# Nanobody design against a gamma-butyrobetaine hydroxylase-like domain

The target was a gamma-butyrobetaine hydroxylase-like N-terminal domain-containing protein from Planctomycetia.

Target sequence: MALSLDRIEGTTMTPSAINRHDDIKQLQVVWPDGLDVMVSYRQVRLECHCAHCVDEWTGKPLLDPDTVPLDVAIEKLELRGNYAIKISWTDGHDTGLYTWTRLAEITRNDDSSTI

Starting nanobody, numbered sequentially along the chain: QVQLVESGGGPVEAGGSLRLSCAASGRTDYILEMAWFRQAPGKEREFLSVLDWGDGSTSIADSVKGRFTMSRDPAKITVYLQMNGLKPEDTAVYYCAANRFKVSDDGGTIKRKWDWGQGTQVTVSS

Predicted complex (target, then binder):
């Protein structure tokens, strides 16, 4: 019975499911505590922390939000080990690695009600 | 796919102890969690314990808390269920399970998938 998986809250947080909704351009992330979050592809793209988007030594943003199309979408979604997904975007950006910690930062904060 | 083999079941008198083992093989590099369940005759399968393979932390169902303990040997890719103070109502088939991520054929869904062992019988007599 999968109901007991809710009891592992408070350990390393790993998603229960990640689903593409290409028709509405949203990524769904389901967490073991029952949280089920829809986040827009554009928001996820803008939150990329790869070395092309954020200076890895200073933390300074390198990505200009105006270069990201309003209709940006996922070209390919890949699982990387047990720790992350990699997303290839329709704007040609394909270096985006999102760890479970990064996905939690994007999806689990209380102000993620933005559209 | 993960293959799971349980062992250590058998008859035991009430008040006694047993230690169940579950050895994993196959795609074990991708295991997220391992768990113990049991199923008594005529009842639904009951969750007992889960272990996070990354950090070794465990959670135990309230129904067996204080009597059952889960542990692992990471070198053997094996989990254990130590069962103390056994009661006739603990009589069941005990199942080991492991999950890993599965990606759908179209790449649109990533979700956890459980693989199951064949089970080992525990029979507790008065």

All structures and outcomes below were computed with a prediction model, not measured, and real binding may differ.

## Round 1: G107R/I110V

The CDR3 changes G107R/I110V sharply decreased predicted affinity, and the model found no reliable pose. In the parent sequence, Gly107 only grazed target Arg20 and Leu77. Ile110 formed a backbone hydrogen bond with target Ile18 and packed against Leu77 and Leu79. The shorter valine may have filled that hydrophobic patch less well, or arginine may have disturbed the loop.

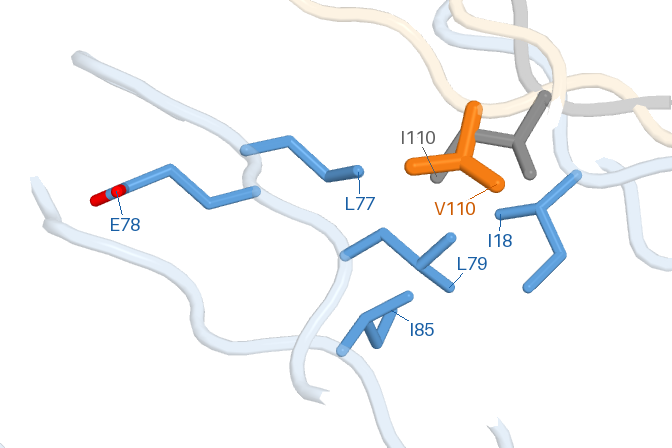
I110V near target Ile18, Leu77 and Leu79, with the old side chain in gray, the new one in orange and target residues in blue. These views use one predicted model apiece and draw its polar contacts as dashes; the text counts only contacts that most of the models share.

## Round 2: Y30D/G107W

Y30D/G107W was far inferior by the score and could not be placed confidently on the target. In CDR1, Tyr30 had hydrogen-bonded to target Asn82 through its backbone, which aspartate could in principle also do. Trading its ring for a charge may still have been costly, as may replacing the flexible Gly107 with bulky tryptophan.

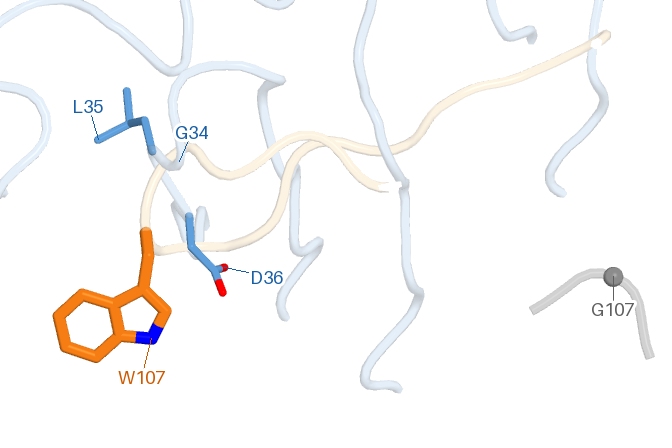
G107W laid onto the parent pose, with target Gly34, Leu35 and Asp36.

## Round 3: Y30F/G108P

Y30F/G108P was predicted to diminish binding greatly, leaving no dependable pose. At binder position 30, only a hydroxyl was removed. CDR3 Gly108, however, had shared a backbone hydrogen bond with target Arg20. Proline lacks an amide hydrogen and restricts the backbone, making it the likelier cause, although it was not tested alone.

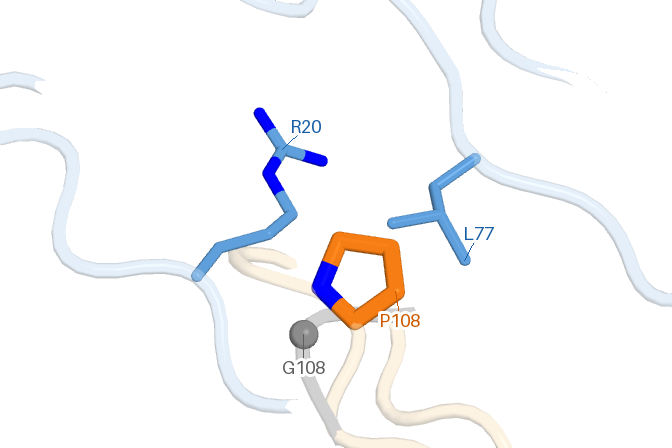
G108P beside target Arg20 and Leu77.

## Round 4: E33F/N99D

Predicted binding was improved by E33F/N99D, which became the parent sequence. CDR1 Glu33 had only brushed target Leu5, whereas Phe33 packed against Glu9 in a target loop. The change plausibly added contact surface while removing a negative charge near an acidic residue. CDR3 position 99 made no lasting target contact as either asparagine or aspartate, so its share was unclear.

Elsewhere, binder Tyr30 gained packing on target Leu79, while binder Arg112 lost its packing on Thr14 and its hydrogen bond to the Pro15 backbone.

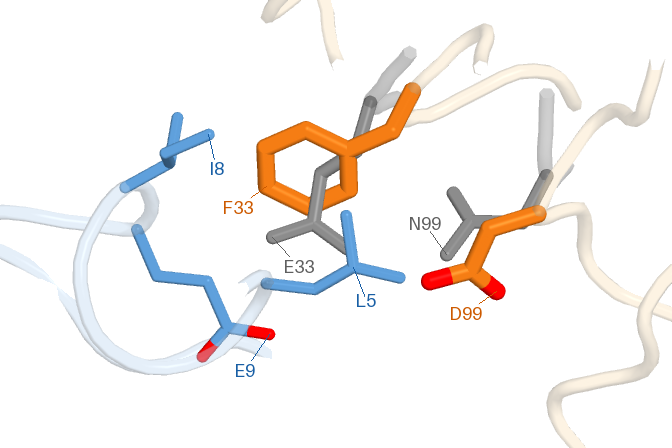
E33F/N99D with target Leu5, Ile8 and Glu9.

## Round 5: I31V/V103Y

With I31V/V103Y, predicted affinity decreased steeply. CDR1 Val31 kept the backbone hydrogen bond that isoleucine had made to target Asn82. CDR3 Tyr103 packed on target Leu79, as valine had, and added a hydrogen bond to its backbone. Binder Thr109 also gained packing on target Asn19. These contacts did not explain the decline, a reminder that extra interactions need not make a better design.

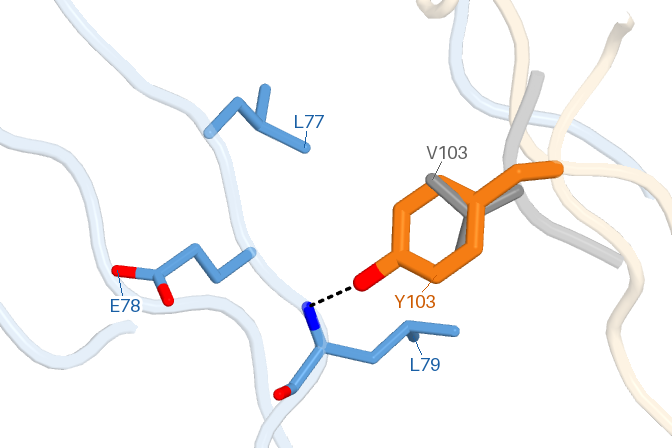
V103Y alongside target Leu77, Glu78 and Leu79.

## Round 6: D29Q/G108Y

D29Q/G108Y was superior by the score and was carried forward. CDR1 Asp29 had made only glancing contact with target Gly81 and Asn82, but Gln29 formed a backbone hydrogen bond with Asn82. Binder Tyr108 preserved glycine's backbone bond with target Arg20, packed against Arg20 and Asp22, and hydrogen-bonded to Asp22. Framework Phe47 also gained contact with target Leu3.

Tyrosine seemed suited to this polar site, offering a flat ring for packing and a hydroxyl for hydrogen bonding. Since both changes added contacts, either could have driven the gain.

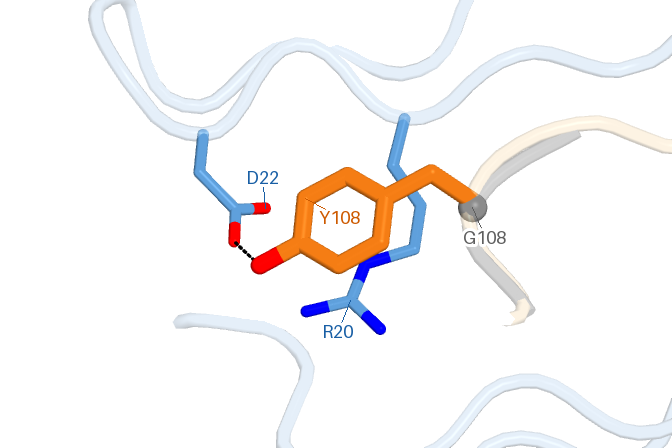
G108Y with target Arg20 and Asp22.

## Round 7: G107S/R112Y

Predicted binding was greatly reduced by G107S/R112Y, with no trustworthy pose. CDR3 Arg112 had hydrogen-bonded to the backbone of target Thr14, packed on Ser16 and paired with the Ser16 backbone. Tyrosine probably could not reproduce arginine's flexible reach and hydrogen-bond donors. Even a small serine might also have disfavored a loop shape available to Gly107.

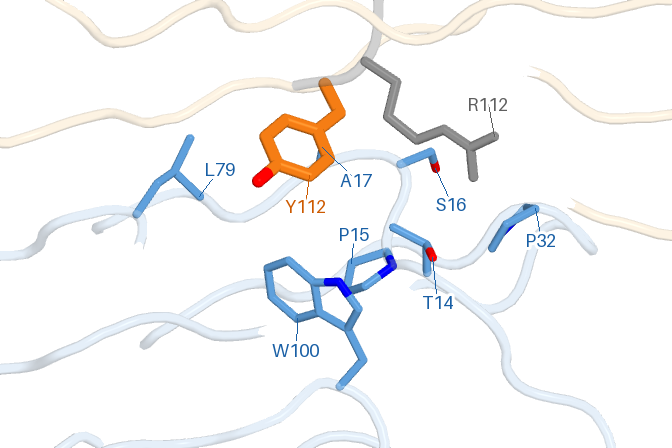
R112Y near target Thr14, Pro15, Ser16 and Pro32.

## Round 8: G107Q/R112A

Changing the same positions to G107Q/R112A also caused a large decrease in predicted affinity. No convincing complex emerged. Alanine removed most of the binder side chain that had lain along target Thr14 and Ser16, while glutamine added bulk at Gly107. The two effects could not be separated.

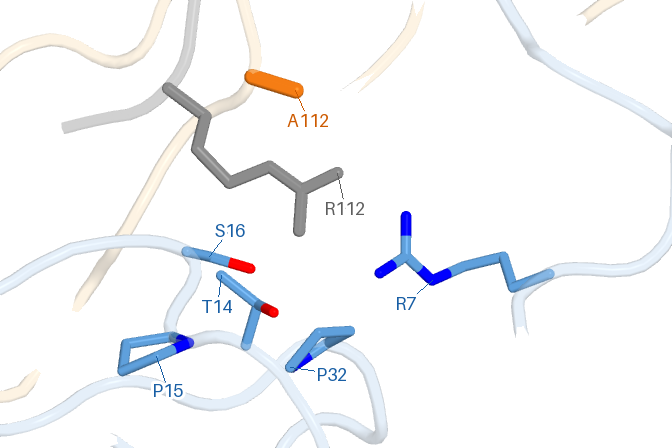
R112A superimposed on the parent pose, near target Thr14, Pro15 and Ser16.

## Round 9: D52S/R112Y

The D52S/R112Y variant was far inferior to the parent sequence by the score, and its placement was uncertain. CDR2 Asp52 had packed against target Ile8, which the smaller serine might not reach. Binder Gly107 was intact this time, strengthening the suspicion that losing Arg112 was harmful in its own right.

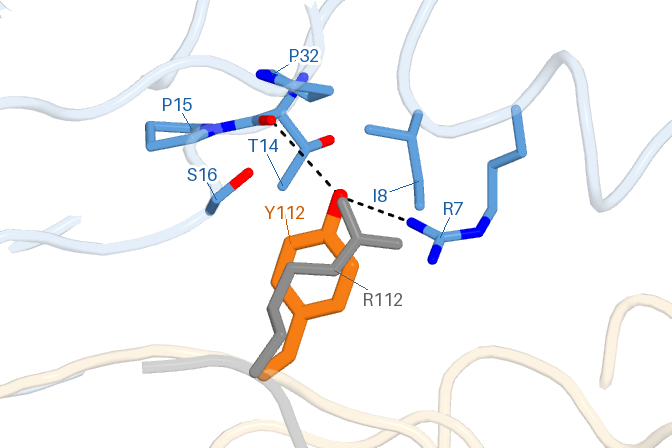
R112Y with target Arg7, Ile8, Thr14, Pro15 and Ser16.

## Round 10: Y108K/R112E

Y108K/R112E was predicted to diminish binding severely and gave no reliable pose. Lysine removed the binder ring that had packed on target Arg20 and Asp22, and brought a positive charge toward Arg20. Glutamate reversed the charge of binder Arg112 and, being normally an acceptor, could not replace its hydrogen bond to the target Thr14 backbone. Both changes could have contributed.

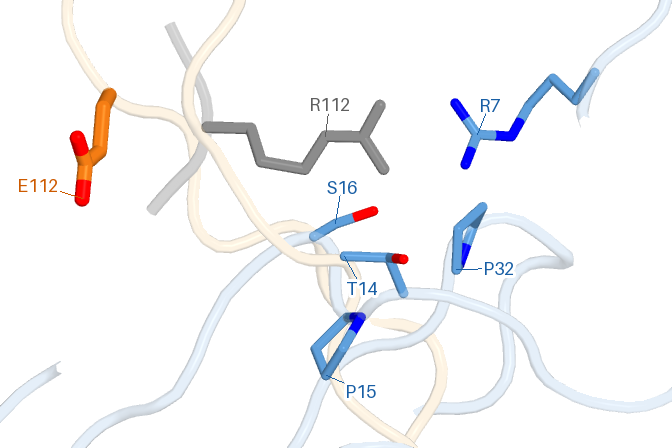
R112E laid onto the parent pose, beside target Arg7, Thr14, Pro15 and Ser16.

## Round 11: Y30D/L32M

Predicted affinity decreased strongly with the CDR1 changes Y30D/L32M. Binder Tyr30 had packed on target Leu79 and Gly81, whereas Asp30 only skimmed Asn82. Met32 retained leucine's packing on target Thr14 and Asn82. Binder Arg112 gained packing on target Thr14 and Pro15, but the Gln29 backbone bond with target Asn82 disappeared, as did Phe101 packing on Asn82 and Lys111 packing on Ala17.

A short, charged side chain was probably a poor cover for target Leu79, although methionine could also have shifted the loop.

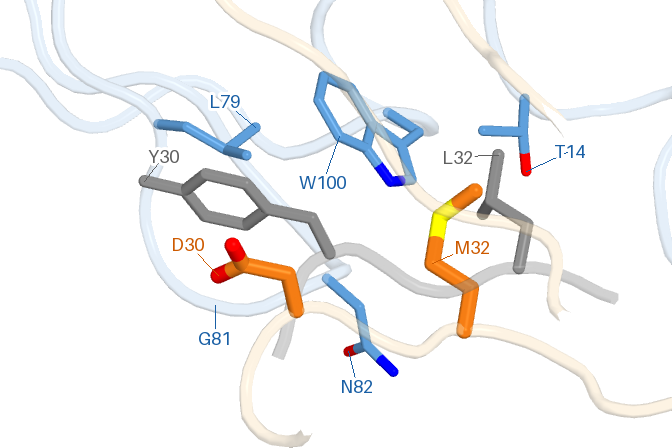
Y30D/L32M with target Thr14, Leu79, Gly81, Asn82 and Trp100.

## Round 12: D99G/G107R

For D99G/G107R, predicted binding was much reduced and the model did not settle on a pose. Binder Asp99 had no persistent target contact and Gly107 had only marginal ones, so lost contacts offered little explanation. Moving flexibility from one part of CDR3 to another may have altered the loop's shape.

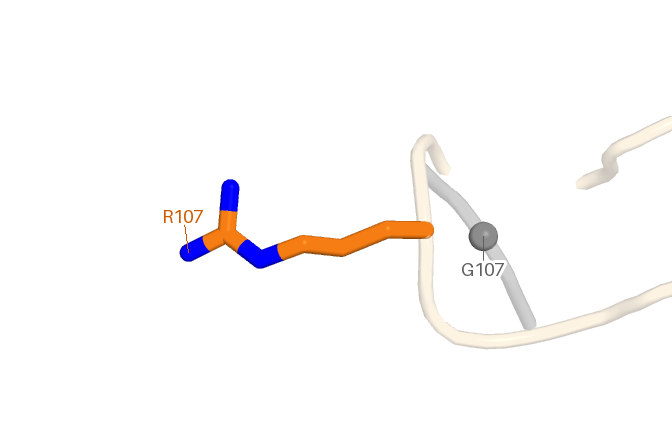
G107R, with no target residue close enough to be drawn.

## Round 13: G107S/I110L

G107S/I110L proved far inferior by the score, with no credible pose. Leucine kept the size and hydrophobicity of binder Ile110 but moved its branch point, which might have spoiled the fit against target Leu77 and Leu79. Because Gly107 was replaced as well, this did not establish a need for isoleucine.

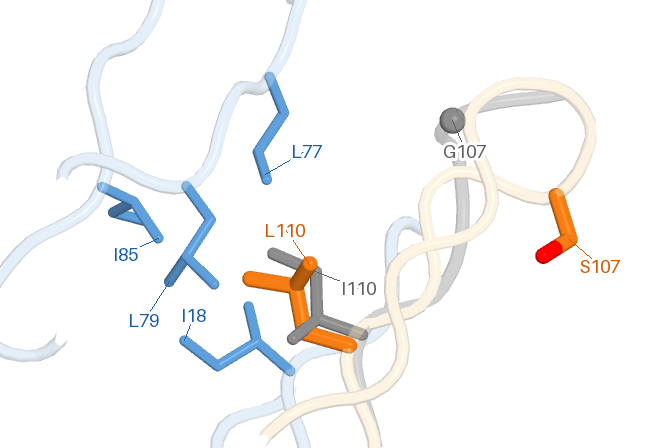
G107S/I110L near target Ile18, Leu77, Leu79 and Ile85.

## Round 14: D52R/F101L

D52R/F101L was predicted to boost binding and became the new parent sequence. Binder Asp52 had packed on target Ile8, whereas Arg52 hydrogen-bonded to the Glu9 backbone. A long, positive donor plausibly suited this acidic spot better than aspartate. CDR3 Leu101 kept phenylalanine's contacts with target Thr14, Leu79, Asn82 and Trp100, suggesting that this site did not require a ring. Neither change was tested alone.

Binder Phe33 gained packing on target Glu9, and Gly107 gained a backbone hydrogen bond to Arg20, while Lys111 lost contact with Ala17.

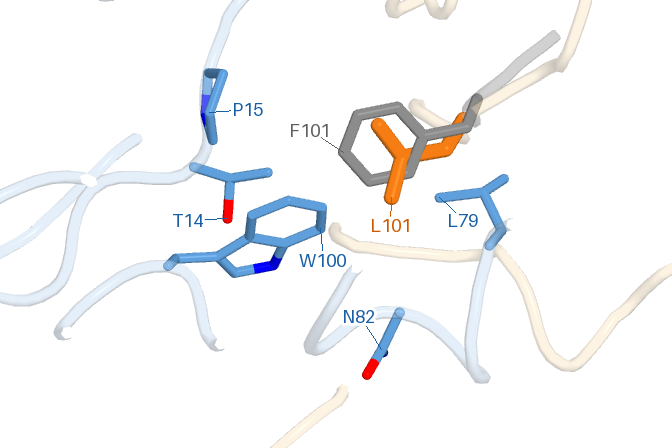
F101L among target Thr14, Pro15, Leu79, Asn82 and Trp100.

## Round 15: I110T/R112E

I110T/R112E brought a large decrease in predicted affinity and left the pose unresolved. In the current parent sequence, Arg112 formed a salt bridge with target Glu9 besides contacting Thr14, Pro15 and Ser16. Glutamate would be expected to turn that attraction into repulsion. Threonine at binder position 110 would also bring a polar hydroxyl to target Leu77 and Leu79.

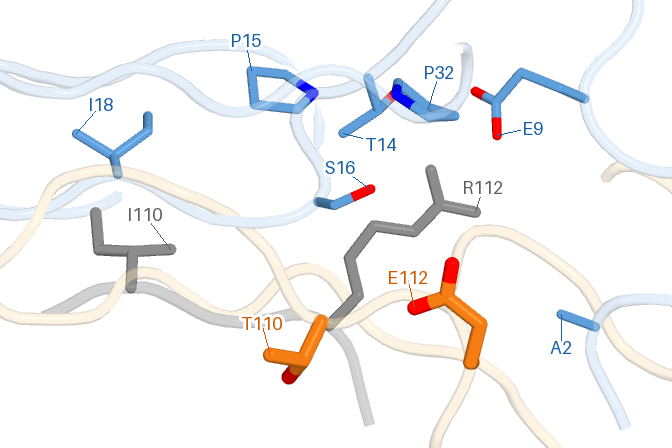
I110T/R112E superimposed on the parent pose, with target Glu9, Thr14, Pro15, Ser16 and Ile18.

## Round 16: F33M/R112N

Predicted binding was heavily reduced with F33M/R112N, and no well-defined complex was obtained. Methionine removed the binder ring that had rested on target Ile8 and Glu9. Asparagine could still donate hydrogen bonds, but lacked the length and charge with which binder Arg112 had reached target Glu9. Either loss may have mattered.

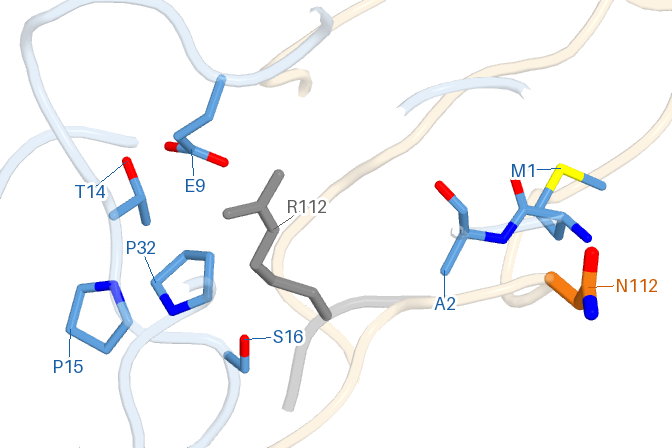
R112N laid onto the parent pose, near target Glu9, Thr14, Pro15 and Ser16.

## Final design

The best design came from round 14 and carried D29Q/E33F/D52R/N99D/F101L/G108Y. It was far superior to the starting nanobody by the score, and its interface was predicted with confidence.

Final sequence: QVQLVESGGGPVEAGGSLRLSCAASGRTQYILFMAWFRQAPGKEREFLSVLRWGDGSTSIADSVKGRFTMSRDPAKITVYLQMNGLKPEDTAVYYCAADRLKVSDDGYTIKRKWDWGQGTQVTVSS

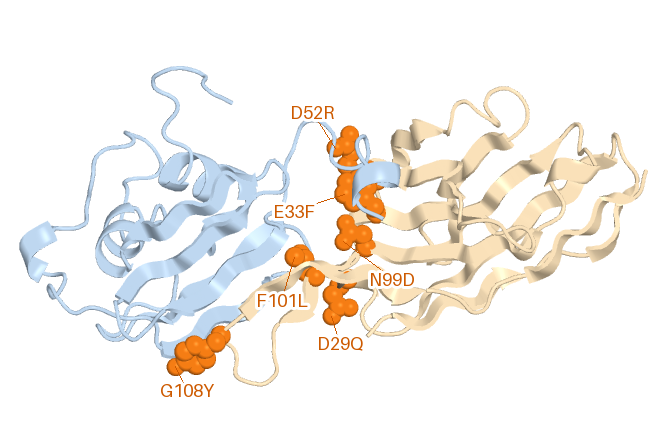
The whole final complex, with the target in pale blue, the binder in pale orange and side chains that differ from the start as orange spheres.

## What this target wants from a binder

The predictions favored a CDR3 running along the target strand from Ser16 to Arg20, held by backbone hydrogen bonds from binder positions 107, 108, 110 and 112, with Thr109 bonding to target Asn19. The preferred side chains were glycine at 107, tyrosine at 108 against target Arg20 and Asp22, isoleucine at 110 against Leu77 and Leu79, and arginine at 112 beside Glu9 and Thr14.

Around target Leu79, the favored designs had mainly hydrophobic cover from binder Tyr30, Leu101 and Val103, while the backbones of binder Gln29 and Ile31 held target Asn82. At target Ile8 and Glu9, they offered an aromatic ring at binder position 33 and a positive donor at 52, in place of two acidic residues. Binder Phe37, Val50 and Trp114 added hydrophobic packing around target Leu5 and Ile8.

The predictions argued against replacing binder Gly107, Ile110 or Arg112, since every variant that did so lost its reliable pose. Proline at 108, aspartate at 30 and tyrosine at 103 also appeared only in much poorer designs. All changes were made in pairs, so these preferences for individual positions remain inferences.